# A nanobody interface on a bacterial acyltransferase

The nanobody covered a surface of strands and loops on a bacterial acyltransferase, where a tryptophan and several aliphatic side chains lay among glycine-rich turns, beside a charged C-terminal segment. All structures and binding outcomes were computed, not measured.

Target sequence: MHFKTTNEIIVKRKLGHVGKNVDVRPHVFLSGTKNIFISDNVTIRHECSINAPSGKDTKEGKVYIEDNVLIAQYVIITSNLHQFKNPNIPVSNQSETAKTVRIKKGAWIGARAIILPGVTIGENSIVGAGAVVTKDVPPMAIVGGVPAKLLKYRDSGELE

Starting nanobody: QVQLQESGGGLVQAGGSLRLSCAASGNTFNILEMGWYRQAPGKERELVAGITMGGLTRYADSVKGRFTISRDNAKNTVYLQMNSLKPEDTAVYYCAVDKLAGESGDEIRDYWGQGTQVTVSS

The predicted pose of the binder on its target:
């Protein structure tokens, strides 16, 4: 329904990369856009916030969103650790605290989830709504809770 | 609590088609994935097809290319289109739902339908 907003965000912001068939819904906030990389067939629903270090190309602190990822509404993704520290801390200390976030292909991030710096969300995994993800999520895992924990593995591997 | 209503089973000749439906009702908030399992007499229940709320599908190898799972965007209903049916597809087919539960979303609950018989004759 809100495909107009997707085009406006892409046109008005310079992402590090944006692939084909990317749908970014209204009221998505992106900071540090040169350090945000979005691949093909990604949907980011309304009111999400994706925060990477701004103003610089840093070796650390990138956000990668791979193919076929769905990010539900009100999700927060941050690679910038100083968002969780006192913002009055000197810049030199803050610049050492960015850690890359990677959301691997086919992952589904549930509504109101929070993905913390340095986390990799594995292929075809599911992050439950409201989860706070502080550690890597294995491929095919379903995680949930605060802090997120492994709840289950999806069954598809047993049938191959 | 989720209630699952299955339909579409029956008797069909080999090579034929059937379409199964499963409608979820009740407390359908936080459904993660819906899908179909089947159990033939004397065999263990096995995954046939699943679809996440995000639209990603998966299939057992034995049904790839013949079965298609899909979802109705307006409802919590999934469909299994079964084409090129074979006698070995004969089984009771169960709809299943995984749902996030618990106060902080820290539990999984599974819900199962009653099953619908699919019989494929030679």

Each round mutated the template, meaning the best design so far, which stayed unchanged unless stated. Numbering ran sequentially along each chain, without an antibody scheme, and residues belong to the nanobody unless assigned to the target.

## The CDR loops and the target's C-terminal segment

Round 1 put tyrosine in place of CDR3 Glu107, which grazed target Leu151. The mutation was a predicted loss for binding. The variant could not be placed reliably, and so marginal a contact did not explain the result.

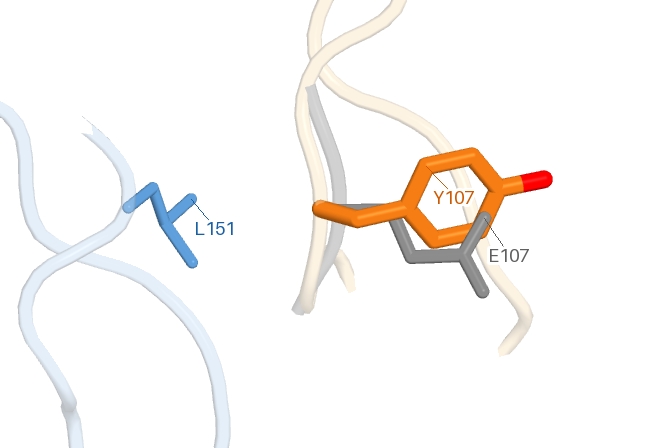
Tyrosine (orange) in place of Glu107 (gray), with target Leu151 (blue). Each close-up shows one of several predicted models, with close polar atoms joined by dashes; some don't hold up in repeat predictions, and the text doesn't count them.

Round 2 put isoleucine in place of Leu32, phenylalanine in place of Met53 and valine in place of Asp98. CDR1 Leu32 had rested on target Trp108 and Ile142, CDR2 Met53 had shared that tryptophan, and CDR3 Asp98 had formed a salt bridge with target Lys152. With these installed, the nanobody was predicted to be an inferior binder. Its position was uncertain, and no single mutation could be blamed.

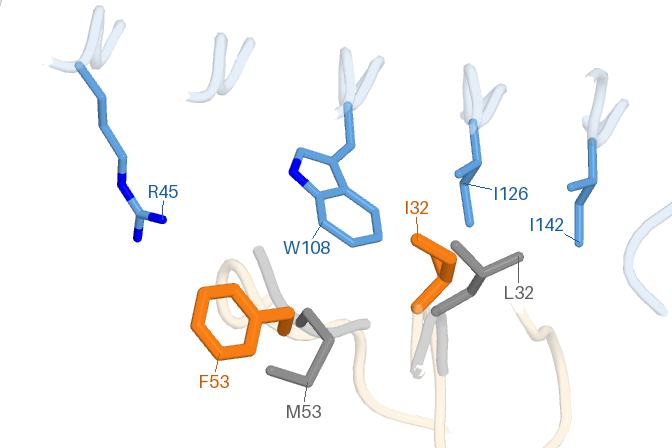
Isoleucine and phenylalanine in place of Leu32 and Met53, overlaid on the template's pose, with target Arg45, Trp108, Ile126 and Ile142.

Round 3 put aspartate in place of Gly55, tyrosine in place of Arg58 and serine in place of Asp106. In CDR2, Gly55 had lacked steady contacts and Arg58 had pressed against like-charged target Arg154, while CDR3 Asp106 had brushed target Gly144, Gly145, Lys149 and Leu151. Predicted affinity was much lower than the template's. No dependable complex emerged, and the three effects were inseparable.

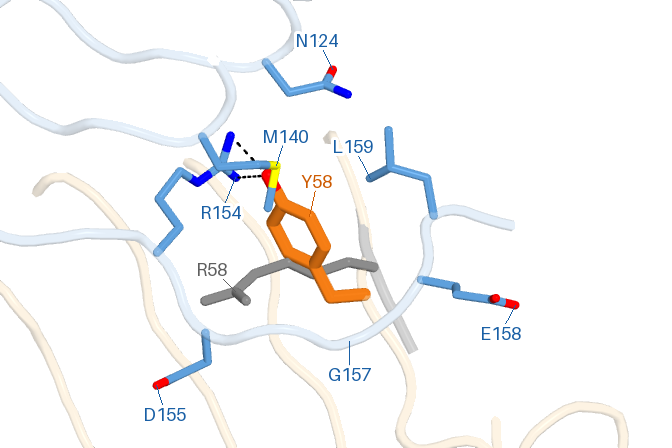
Tyrosine in place of Arg58, with target residues including Met140, Arg154 and Asp155.

Round 4 put aspartate in place of Arg58, the neighbour of target Arg154. Against the template, this conferred diminished predicted binding. Although the new contacts were unresolved, opposite charge seemed insufficient here, perhaps because aspartate offered little packing surface.

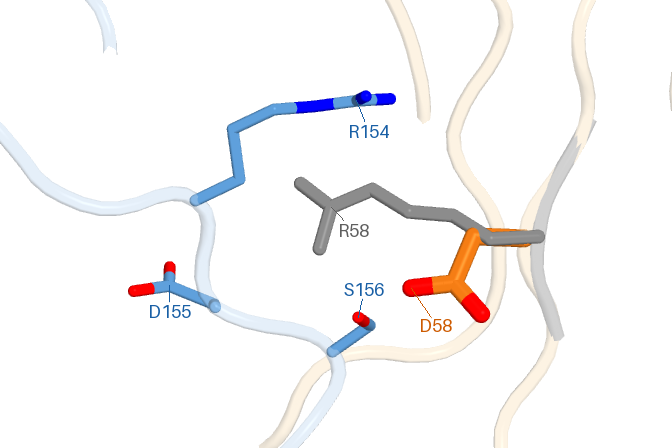
Aspartate in place of Arg58, overlaid on the template's pose, with target Arg154, Asp155 and Ser156.

Round 5 put valine in place of CDR2 Leu56, which lay against target Gly106. This was a computed loss for binding. The geometry was uncertain, but the shorter, β-branched valine may have failed to reach the target backbone.

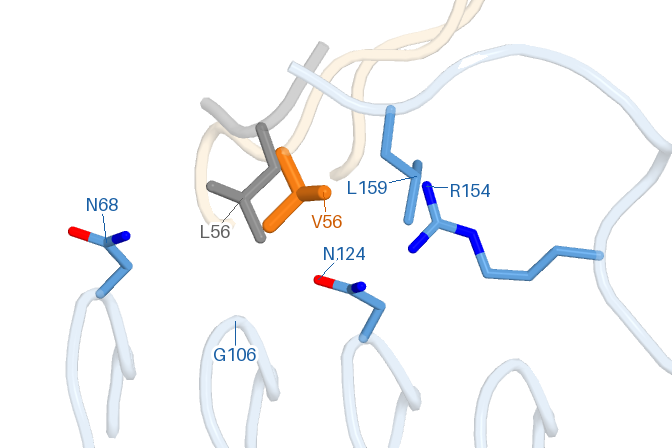
Valine in place of Leu56, with target Asn68, Gly106, Asn124, Arg154 and Leu159.

Round 6 put aspartate in place of CDR1 Asn30, which had no persistent target contact. The resulting nanobody was modelled as an equivalent binder and was not kept. Aspartate also found no partner, which probably made its charge unimportant.

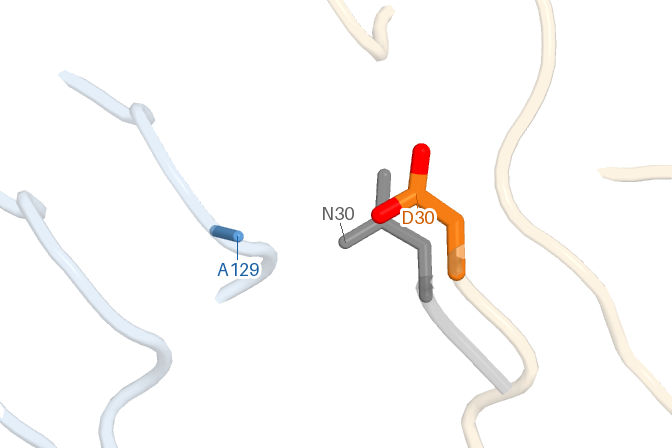
Aspartate in place of Asn30, with target Ala129.

Round 7 put arginine in place of CDR3 Ile108, which sat on target Ile142, Leu151 and Lys152. Computed affinity fell far below the template's. No binding mode was established, but a positive charge plausibly suited neither the nonpolar patch nor its lysine.

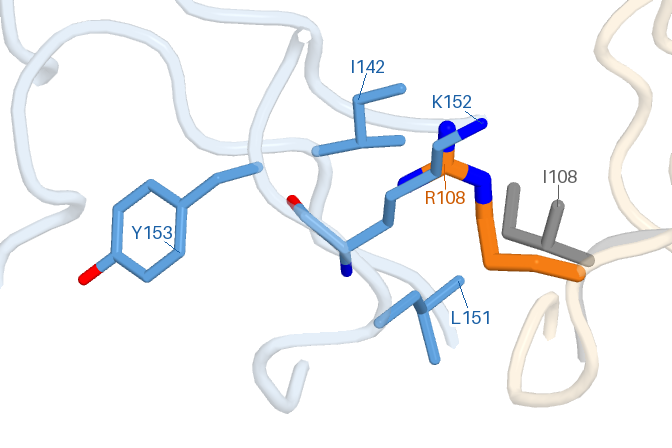
Arginine in place of Ile108, overlaid on the template's pose, with target Ile142, Leu151, Lys152 and Tyr153.

Round 8 put isoleucine in place of Arg58, beside target Arg154, and asparagine in place of Asp98, the salt-bridge partner of target Lys152. The pair conferred improved predicted binding, and this variant became the template. Ile58 contacted target Ser156, while Asn98 only skimmed target Ile142 and Lys152. Glu33, Leu47 and Thr52 gained packing against target Ile126, Ser156 and Trp108, respectively. Relieving charge repulsion while retaining nonpolar bulk may have helped, although neither mutation was tested alone.

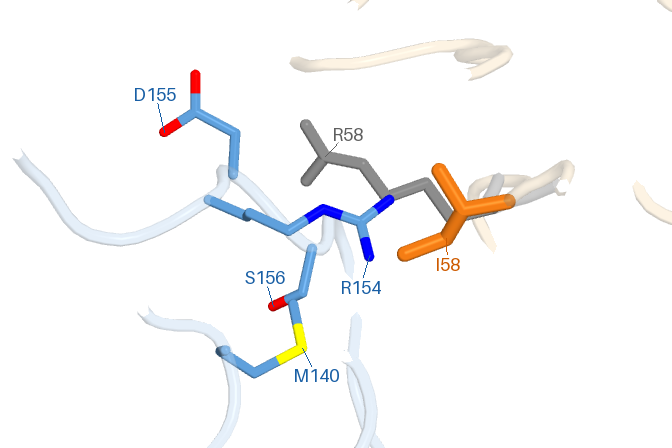
Isoleucine in place of Arg58, with target Met140, Arg154, Asp155 and Ser156.

## Target Trp108 and the glycine-rich turns

Round 9 put valine in place of CDR3 Leu100, which covered target Gly128. This was a large predicted loss for binding. The complex was poorly defined, but leucine's extra length may have been needed to reach the backbone exposed at that glycine.

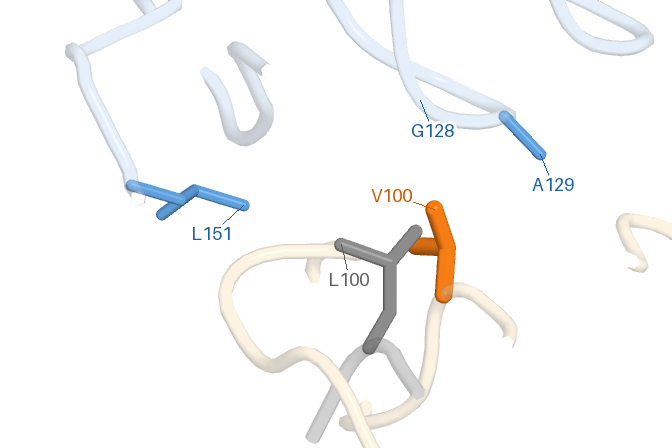
Valine in place of Leu100, with target Gly128, Ala129 and Leu151.

Round 10 put alanine in place of CDR2 Gly54, which lightly touched target Leu70 and Trp108. With alanine installed, the nanobody was predicted to be a superior binder and became the template. Ala54 packed against both residues, although Leu47 lost its packing against target Ser156. The added methyl probably filled a small hydrophobic gap.

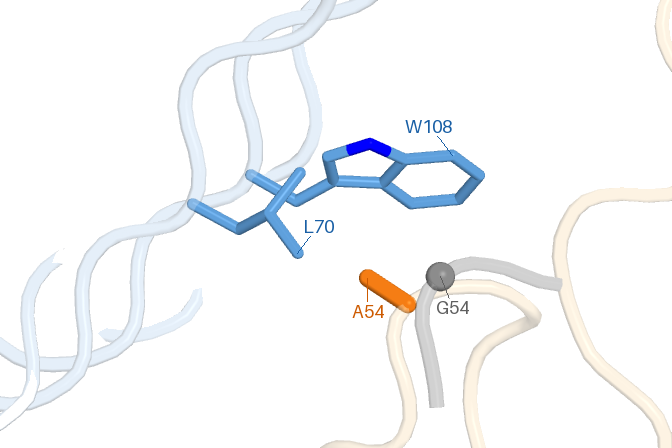
Alanine in place of Gly54, with target Leu70 and Trp108.

Round 11 put serine in place of Thr52, valine in place of Ala54 and aspartate in place of Ser104. Both CDR2 residues had contacted target Trp108, Ala54 also meeting target Leu70, while CDR3 Ser104 had grazed target Gly145 and Val146. Expected affinity was much lower than the template's, with no reliable placement. Valine may have overfilled the gap, but either accompanying mutation could have been responsible.

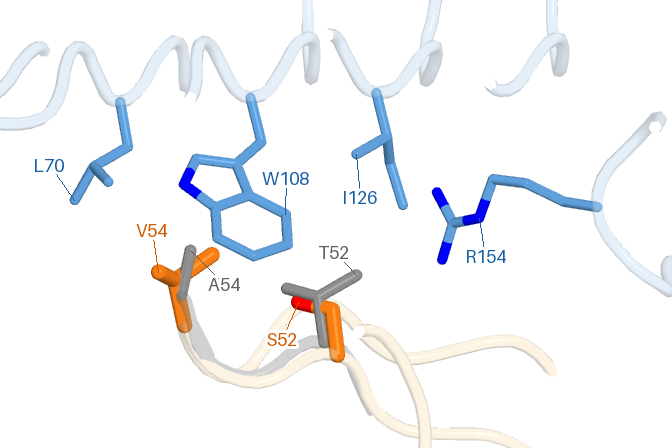
Valine and serine in place of Ala54 and Thr52, with target Leu70, Trp108, Ile126 and Arg154.

Round 12 put leucine in place of both CDR2 Tyr59, which lacked steady contacts, and CDR3 Gly105, which skimmed target Gly144, Gly145 and Leu151. Against the template, these conferred greatly diminished modelled binding. Leu59 formed a backbone hydrogen bond with target Glu158 and met target Glu160. Leu105 merely brushed target Ala129, Gly144 and Gly145, and Asp110 lost a salt bridge to target Lys152. Bulk at position 105 possibly displaced CDR3, though its effect was not isolated.

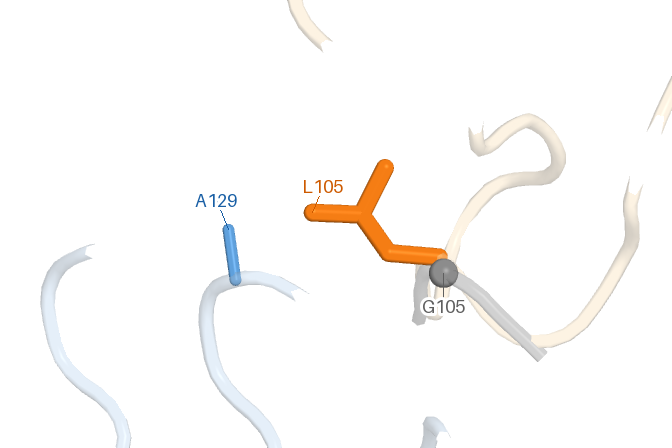
Leucine in place of Gly105, with target Ala129.

Round 13 put isoleucine in place of Leu32, asparagine in place of Leu56 and leucine in place of Ile108. Leu32 had rested on target Trp108 and Ile142, Leu56 had grazed target Asn68, Gly106 and Ala107, and Ile108 had contacted target Leu151 and Lys152. The combination was a predicted gain for binding and was carried forward.

Asn56 hydrogen-bonded to target Asn124, Arg154 and the Gly106 backbone. Ile32 kept its predecessor's partners, Leu108 added target Ile142, and Thr52 and Ile58 gained target Ile126 and Met140, respectively. An amide, able to donate and accept hydrogen bonds, plausibly suited the polar surroundings of position 56, but credit belonged to the set.

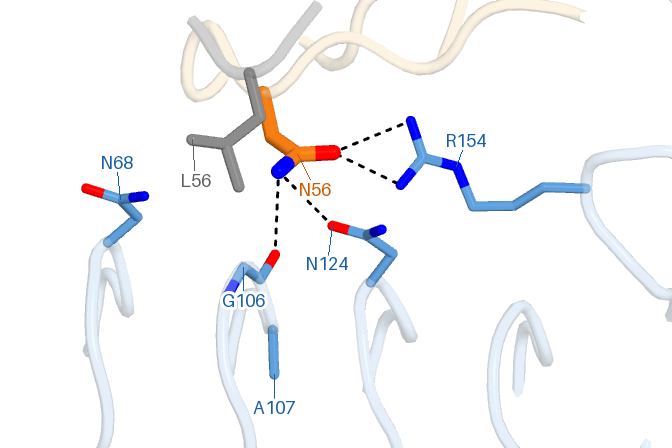
Asparagine in place of Leu56, with target Asn68, Gly106, Ala107, Asn124 and Arg154.

## The CDR3 tip and the hydrophobic face

Round 14 put glycine in place of Ser104, which lightly touched target Gly145 and Val146. With glycine installed, the nanobody was predicted to be a far inferior binder. Gly104 grazed target Gly145, to which Gly105 lost its backbone hydrogen bond. Ile32 shifted from target Ile142 to target Ile126 and framework Trp112 left target Leu159, although Tyr37 gained a hydrogen bond to target Asp155. Added flexibility may have unsettled the loop.

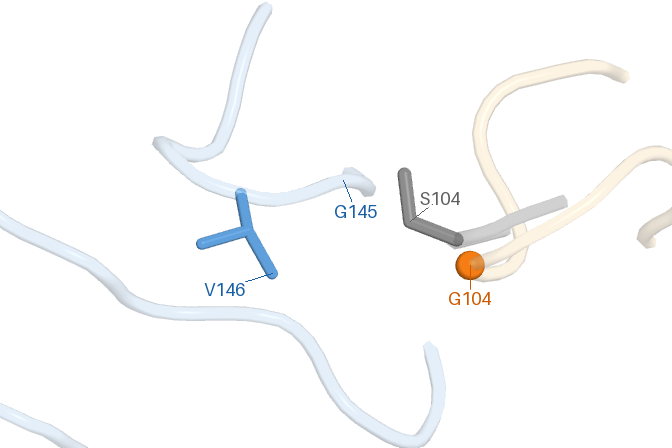
Glycine in place of Ser104, with target Gly145 and Val146.

Round 15 put leucine in place of Thr52, which lay against target Trp108 and Ile126. Predicted affinity was much lower than the template's. No trustworthy arrangement emerged, but leucine was perhaps too large for this space.

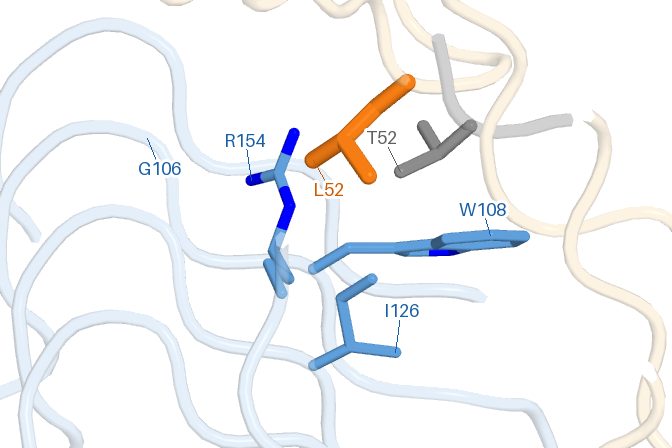
Leucine in place of Thr52, with target Gly106, Trp108, Ile126 and Arg154.

Round 16 put isoleucine in place of CDR1 Thr28, which had no lasting contact, and glycine in place of Ser104, beside target Gly145 and Val146. Against the template, these conferred sharply diminished computed binding. Ile28 found no partner, and Ile32, Tyr37 and Trp112 changed contacts as in round 14. Glycine, sufficient alone, was the likely cause.

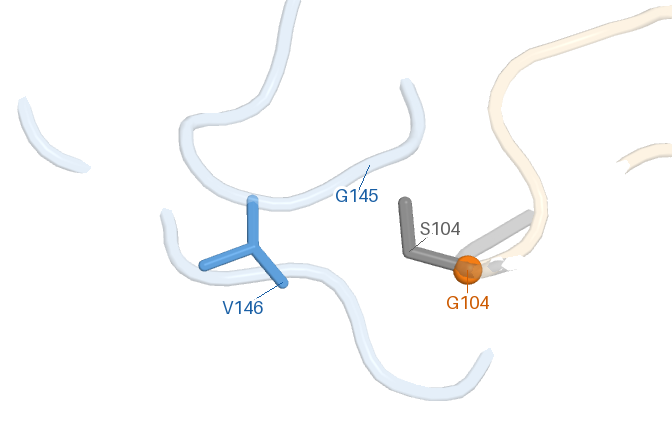
Glycine in place of Ser104, with target Gly145 and Val146.

Round 17 put arginine in place of Ile32, which bridged target Trp108 and Ile142. This was a large modelled loss for binding. The variant's orientation was unresolved, but burying a charge against this hydrophobic surface was probably costly.

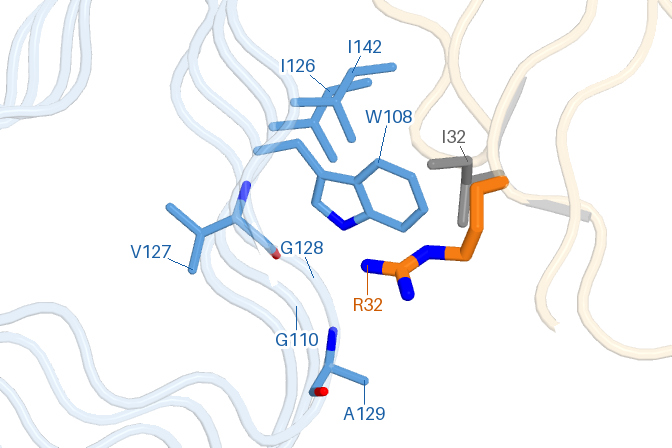
Arginine in place of Ile32, overlaid on the template's pose, with target residues including Trp108, Ile126 and Ile142.

Round 18 put arginine in place of Ile58, serine in place of Asp106 and threonine in place of Asp110. Ile58 had contacted target Met140 and Arg154, and Asp106 had brushed target Gly144, Gly145, Lys149 and Leu151. CDR3 Asp110 had paired with target Lys152 while abutting like-charged target Glu160. With these installed, the nanobody was expected to be a far inferior binder, and it could not be positioned reliably. Renewed repulsion from target Arg154 and removal of the salt bridge may both have contributed.

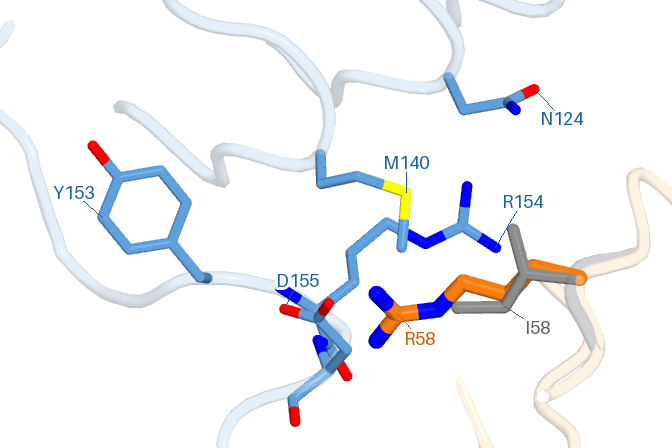
Arginine in place of Ile58, overlaid on the template's pose, with target residues including Met140 and Arg154.

## The whole interface

The best design came from round 13 and carried Ile32, Ala54, Asn56, Ile58, Asn98 and Leu108. Its predicted binding was far better than the starting nanobody's, with moderate confidence in the modelled interface.

Final nanobody: QVQLQESGGGLVQAGGSLRLSCAASGNTFNIIEMGWYRQAPGKERELVAGITMAGNTIYADSVKGRFTISRDNAKNTVYLQMNSLKPEDTAVYYCAVNKLAGESGDELRDYWGQGTQVTVSS

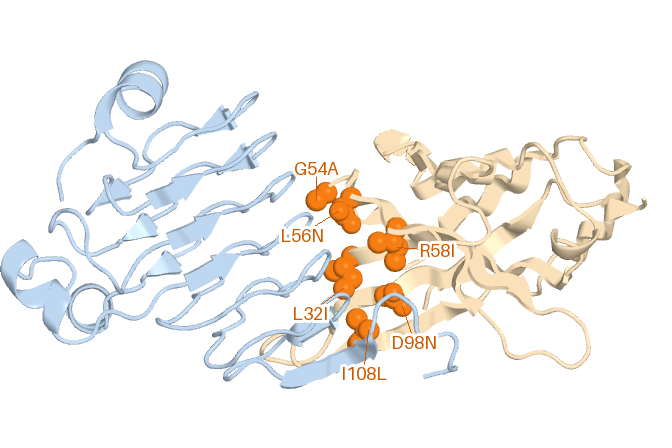
The final complex, with the target pale blue, the nanobody pale orange and the mutated side chains as orange spheres.

The predictions favored aliphatic side chains at nanobody positions 32 and 108, covering target Trp108, Ile142 and Leu151, and leucine at 100 over target Gly128. Around the target's tryptophan, they favored compact Thr52 and Ala54 alongside Met53. Near target Arg154, the preferred design combined hydrogen-bonding Asn56 and nonpolar Ile58, each introduced only with other mutations. Glu33 and Asp110 supplied salt bridges to target Arg154 and Lys152, while framework Tyr37, Leu47 and Trp112 held the target's tail.

The predictions argued against arginine at 32 or 108, aspartate at 58, valine at 56 or 100, and leucine at 52. They also favored leaving CDR3 intact from Ser104 to Glu107, where even residues with little target contact appeared to matter.